# Substitutions in a nanobody directed at shikimate kinase

The surface covered by this nanobody (VHH) combined helices, strands and connecting loops of shikimate kinase from Bacilli, and presented a mixture of nonpolar, polar and charged side chains.

Target sequence, possibly a single domain of the protein: MVKVLLTGMSGVGKSTILKQISKSYSHSIDLDYDGWIHMDDMSNDRKMDTNRIINYIQKYNDEDIFFSGTTINQKEIYPYLDFIITLTAPIEIMHERILSRENNSFGKSNHDWEKIKNDKREFEQLIMKSSDFVISTDKIANDIVDEIYNRVGLNNNNL

Starting nanobody: EVQLVESGGGVVQPGRSLRLSCAASGFAFIYRYFHWVRQAPGKGLEWIGNIGDDGNTNYNPSLKSLVTISRDDSTNTLYLQMNSLRAEDTAIYYCARSTLLSSIENIRYWGKGTLVTVSS

All structures and changes in binding described here were predicted by computation, and none was measured. Each round modified the parent, meaning the best design up to that point, and was compared with it. Residues are numbered sequentially along each chain, without an antibody numbering scheme.

## Round 1: Y31D

Y31D, in CDR1, had a negative predicted effect. It exchanged an aromatic ring for a short acidic side chain. Neither the starting design nor the variant could be placed reliably on the target, so no particular contact explained the decline.

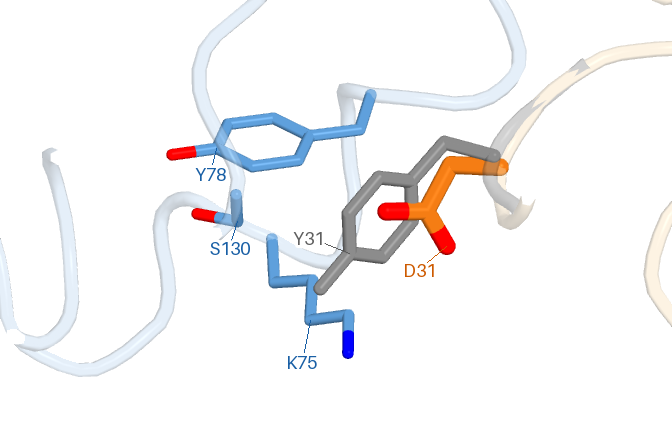
Y31D is shown with target K75, Y78 and S130, with the old side chain gray, the new one orange and target residues blue, as in all close-ups. The close-ups each come from a single predicted structure, whose polar contacts are dashed; only those that persist from model to model count as bonds in the text.

## Round 2: Y109M

With Y109M in CDR3, the design scored below the parent. A flexible thioether replaced the ring and its hydroxyl, but the binding geometry remained too uncertain to show why this mattered.

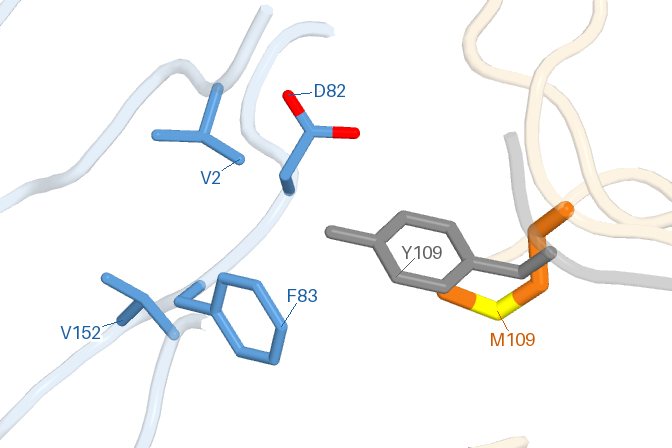
Y109M is shown with target V2, D82, F83 and V152.

## Round 3: L101T + Y109R

The predicted effect of L101T + Y109R was negative, and the starting design remained the parent. Both substitutions made CDR3 more polar. Their contributions could not be separated, and the model again gave no dependable placement.

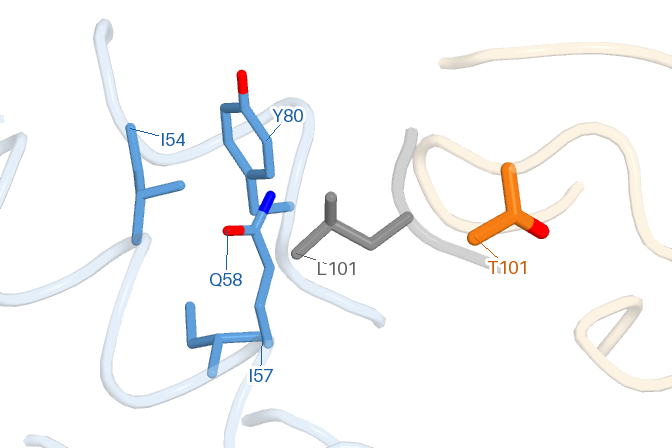
L101T is shown with target I54, I57, Q58 and Y80.

## Round 4: R32K

R32K, in CDR1, scored above the parent and was carried forward. The nanobody now adopted a defined pose, with K32 forming a salt bridge to D132 in a target loop. Both side chains are positively charged, so the gain may have come from a better fit of lysine's compact amine than of arginine's broad guanidinium group.

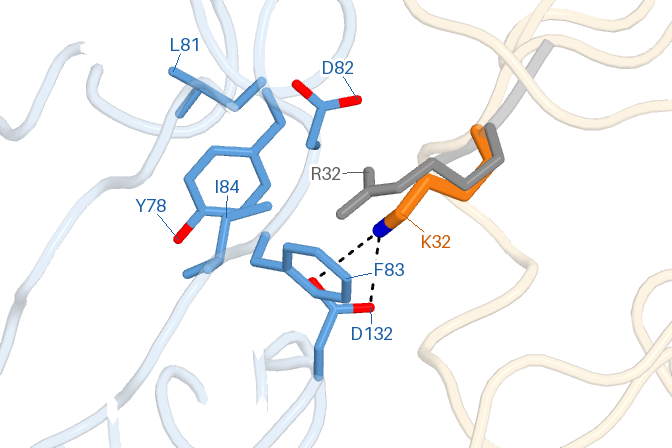
R32K is shown with target Y78, L81, D82, F83, I84 and D132.

## Round 5: L100A

L100A, in CDR3, had a large positive predicted effect and was retained. Like leucine, alanine lay against target P79 and Y80 and made a main-chain hydrogen bond with the backbone of P79. The unchanged partners did not explain the gain, although a methyl group may have fitted this close approach of two backbones with less strain than a branched side chain.

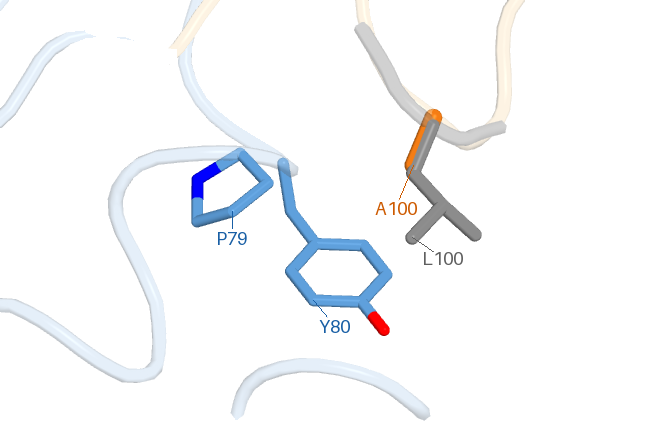
L100A is shown with target P79 and Y80.

## Round 6: F27N + N106R

F27N + N106R scored far below the parent. Beforehand, F27 in CDR1 had grazed target D132, while N106 in CDR3 had no persistent partner on the target. Afterwards the nanobody could no longer be positioned with confidence. The lost ring, the added charge or both could have been responsible.

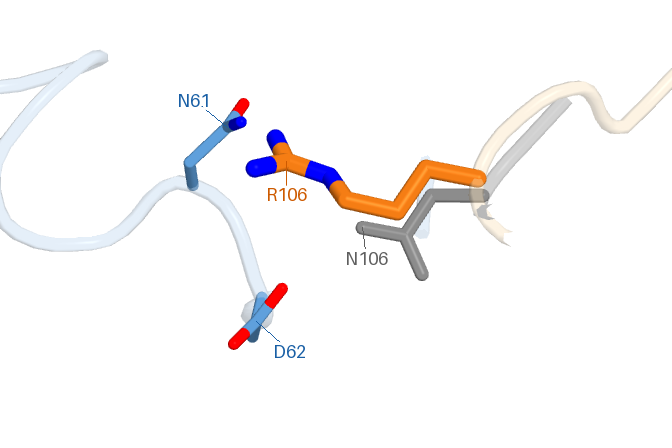
N106R is shown with target N61 and D62, with the variant laid onto the parent's pose.

## Round 7: F27L

For F27L, the predicted effect was strongly negative. Leucine kept the marginal contact with target D132, but the pose shifted and binder A28 no longer rested against that aspartate. Such a large cost at a lightly contacting position suggested that the phenyl ring supported the shape of CDR1, a role that hydrophobicity alone did not fill.

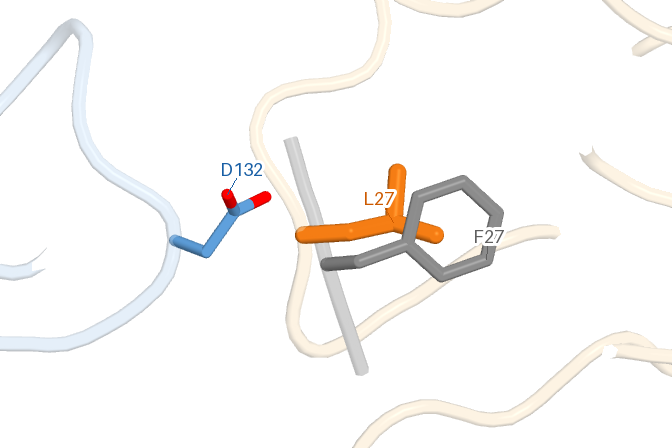
F27L is shown with target D132.

## Round 8: L101W

The CDR3 substitution L101W scored far below the parent. Leucine had nestled against the target's helical residues I57, Q58 and Y80, with its backbone hydrogen-bonded to target N61. Tryptophan kept that packing and also reached target I54, but lost the hydrogen bond. The larger ring may have gained its reach by displacing the binder's main chain.

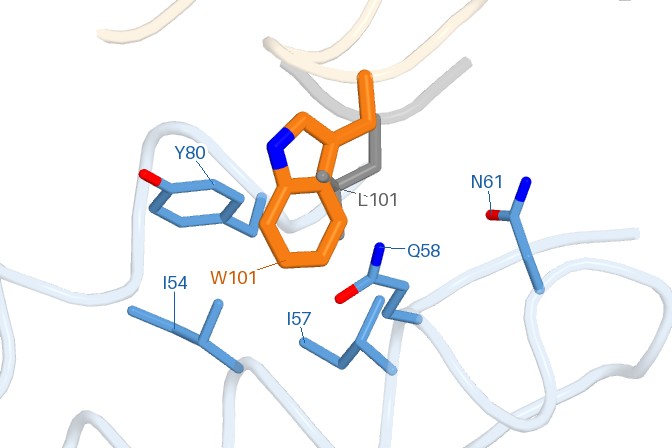
L101W is shown with target I54, I57, Q58, N61 and Y80.

## Round 9: T99I

T99I, in CDR3, had a negative predicted effect. Both side chains contacted target Y80, L81 and D82, and binder R108 gained a hydrogen bond to the backbone of target M1 and a salt bridge with target D82. These additions did not account for the decline. Possibly the smaller, polar threonine better suited a site beside a carboxylate.

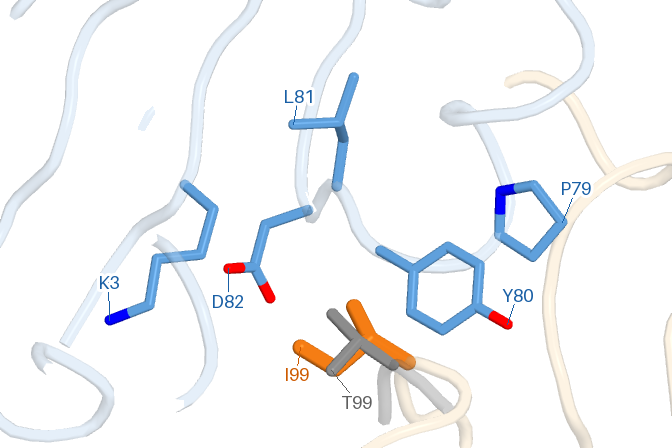
T99I is shown with target K3, P79, Y80, L81 and D82.

## Round 10: A100G

The A100G variant scored below the parent. Glycine preserved the backbone hydrogen bond with target P79 but gave up the packing against P79 and Y80. Smaller was therefore not always better: alanine's methyl group probably supplied useful contact, and glycine may also have loosened the loop.

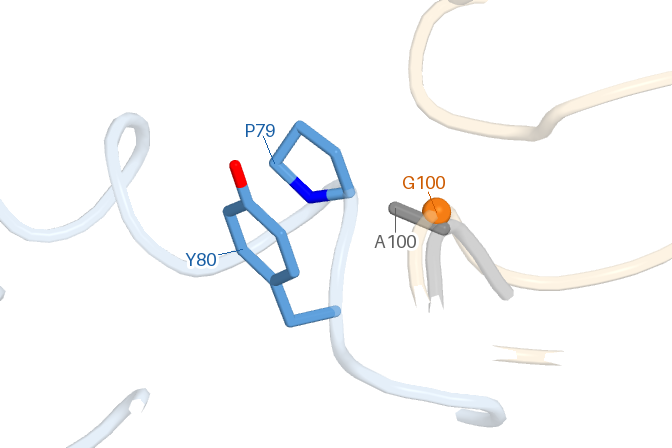
A100G is shown with target P79 and Y80.

## Round 11: A100P

A100P had a large negative predicted effect. Proline still touched target Y80 but lost both the packing and the backbone hydrogen bond with P79, consistent with its lack of an amide hydrogen. Neighboring binder T99 also lost contact with target L81 and D82, suggesting a distorted loop. A new hydrogen bond from binder R108 to the backbone of target M1 did not compensate.

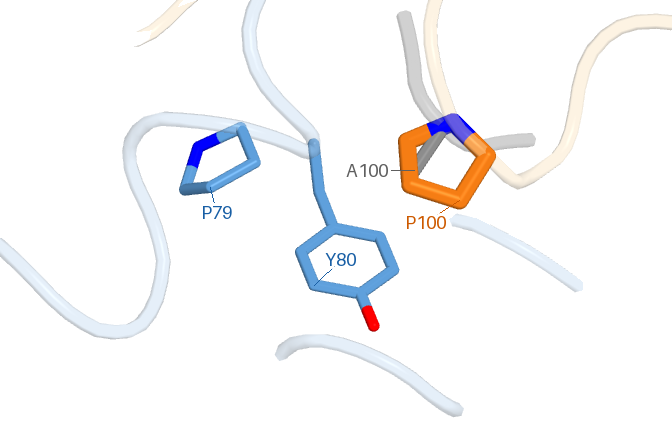
A100P is shown with target P79 and Y80.

## Round 12: Y31F

With Y31F, the nanobody scored below the parent. Tyrosine had leaned on target Y78, whereas phenylalanine contacted K75, Y78 and S130. The wider contact did not explain the result. The hydroxyl may have suited these partly polar surroundings, although it made no identified hydrogen bond to the target.

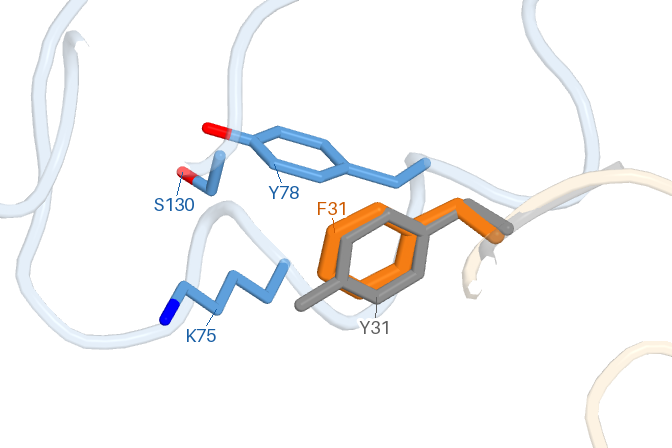
Y31F is shown with target K75, Y78 and S130.

## Round 13: Y33T + D53Y

Together, Y33T + D53Y had a positive predicted effect, and both entered the parent. In CDR1, Y33 had only brushed target P79, and T33 made no lasting target contact. In CDR2, Y53 lay against P79 as D53 had, and binder Y31 gained contact with the same proline. An aromatic ring generally complements proline's nonpolar ring better than a carboxylate does, but neither substitution was tested alone, so the gain belonged to the pair.

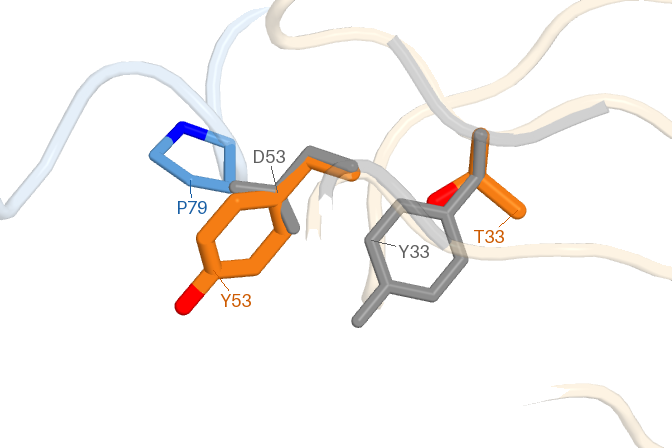
D53Y and Y33T are shown with target P79.

## Round 14: G26S

G26S, in CDR1, scored far below the parent. Glycine had made glancing contact with target D132 and F133, whereas serine hydrogen-bonded to D132. Binder K32 gained a hydrogen bond to the backbone of target D82, and binder Y31 gained target S130 while losing P79. Glycine permits backbone angles unfavorable to other residues, so serine may have rearranged CDR1 at a cost exceeding the value of the new bonds.

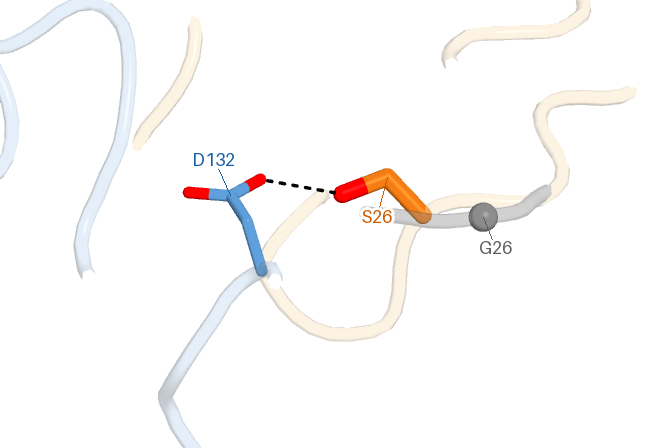
G26S is shown with target D132, with the parent laid onto the variant's pose.

## Round 15: Y31F + S103Y

The predicted effect of Y31F + S103Y was negative. F31 kept tyrosine's contacts with target K75, Y78 and P79. In CDR3, S103 had no stable target partner, and Y103 only skimmed target N61. The result agreed with that of Y31F alone in an earlier parent, but left the contribution of S103Y unresolved.

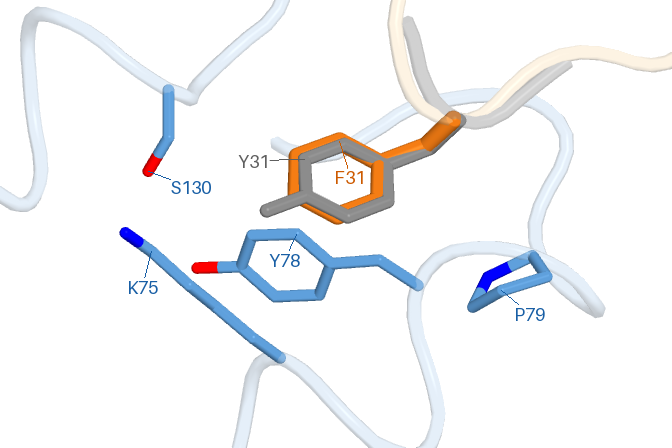
Y31F is shown with target K75, Y78, P79 and S130.

## Round 16: K32A

K32A scored far below the parent. The salt bridge with target D132 disappeared, and alanine found no consistent contact in its place. Binder A28 also lost its packing against D132, and binder L101 its backbone hydrogen bond to target N61. The charge pair thus appeared to help seat both CDR1 and CDR3.

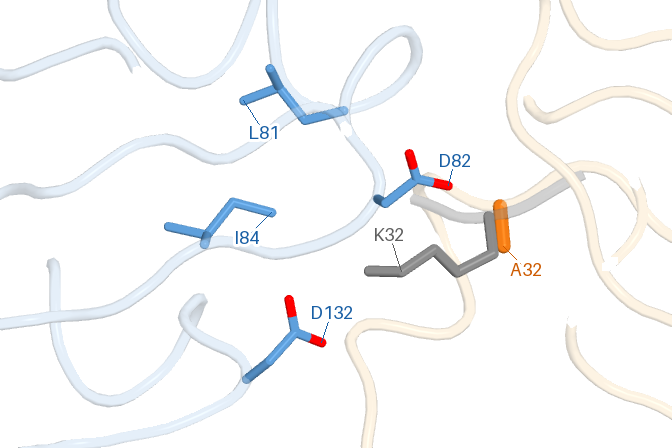
K32A is shown with target L81, D82, I84 and D132.

## Round 17: F27V

F27V had a strongly negative predicted effect. In this parent F27 rested against target D132, which valine scarcely reached. Contacts between binder A28 and target D132, and between binder Y31 and target P79, were also lost. As with leucine, a smaller aliphatic side chain seemed unable to hold CDR1 in position.

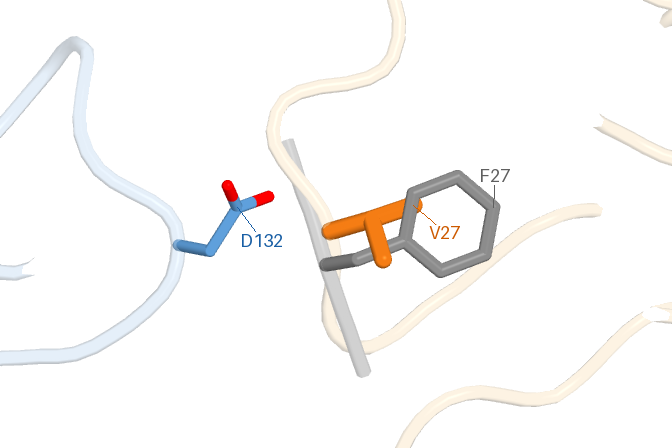
F27V is shown with target D132.

## Round 18: K32R + A100G

The K32R + A100G variant scored far below the parent. Arginine kept the salt bridge with target D132 and added hydrogen bonds to the backbones of target Y78 and D82. Glycine kept its backbone bond with target P79 but lost the packing against P79 and Y80. Elsewhere, binder A28 and Y31 lost contact with target D132 and P79, respectively, and binder L101 lost its hydrogen bond to target N61. R32 and G100 had each scored below K32 and A100 in earlier single comparisons, so both probably contributed.

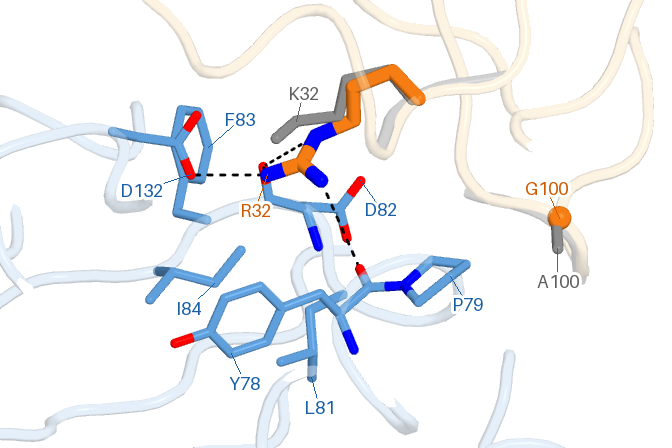
K32R and A100G are shown with target Y78, P79, L81, D82, F83, I84 and D132.

## The design carrying R32K + Y33T + D53Y + L100A

The best design overall came from round 13. It scored far above the starting nanobody, and its interface was predicted with moderate confidence.

Final sequence: EVQLVESGGGVVQPGRSLRLSCAASGFAFIYKTFHWVRQAPGKGLEWIGNIGYDGNTNYNPSLKSLVTISRDDSTNTLYLQMNSLRAEDTAIYYCARSTALSSIENIRYWGKGTLVTVSS

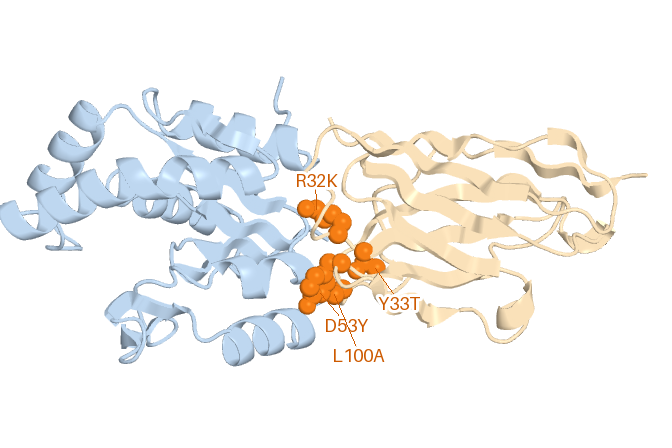
The whole final complex is shown with the target pale blue, the binder pale orange and the side chains that differ from the start as orange spheres.

## What the predictions favored on this target

The modelled interface centered on the target's Y78 to F83 segment and on D132. In CDR3, the predictions favored threonine over isoleucine at 99, beside target Y80 to D82. At 100 they favored alanine, which combined a small side chain against target P79 and Y80 with a backbone free to hydrogen-bond. At 101 they favored a medium-sized nonpolar residue, leucine, against target I57, Q58 and Y80.

In CDR1, they favored lysine at 32 to pair with target D132, tyrosine at 31 against target K75, Y78 and P79, and glycine at 26 and phenylalanine at 27, probably for loop shape. Tyrosine at 53, against target P79, was favored jointly with threonine at 33.

Other contacts completed the site. Binder V2 and Y109 lay against target F83, and binder R97, R108 and Y109 hydrogen-bonded to the backbones of target D82, G153 and V152, respectively. Of these binder positions only 109 was varied, and tyrosine remained preferred.

The predictions disfavored leucine, glycine or proline at binder position 100, tryptophan at 101, smaller aliphatic residues at 27, serine at 26, aspartate or phenylalanine at 31, and alanine or arginine at 32. Added contacts alone were a poor guide to predicted binding, especially when they came at the expense of existing packing or backbone hydrogen bonds.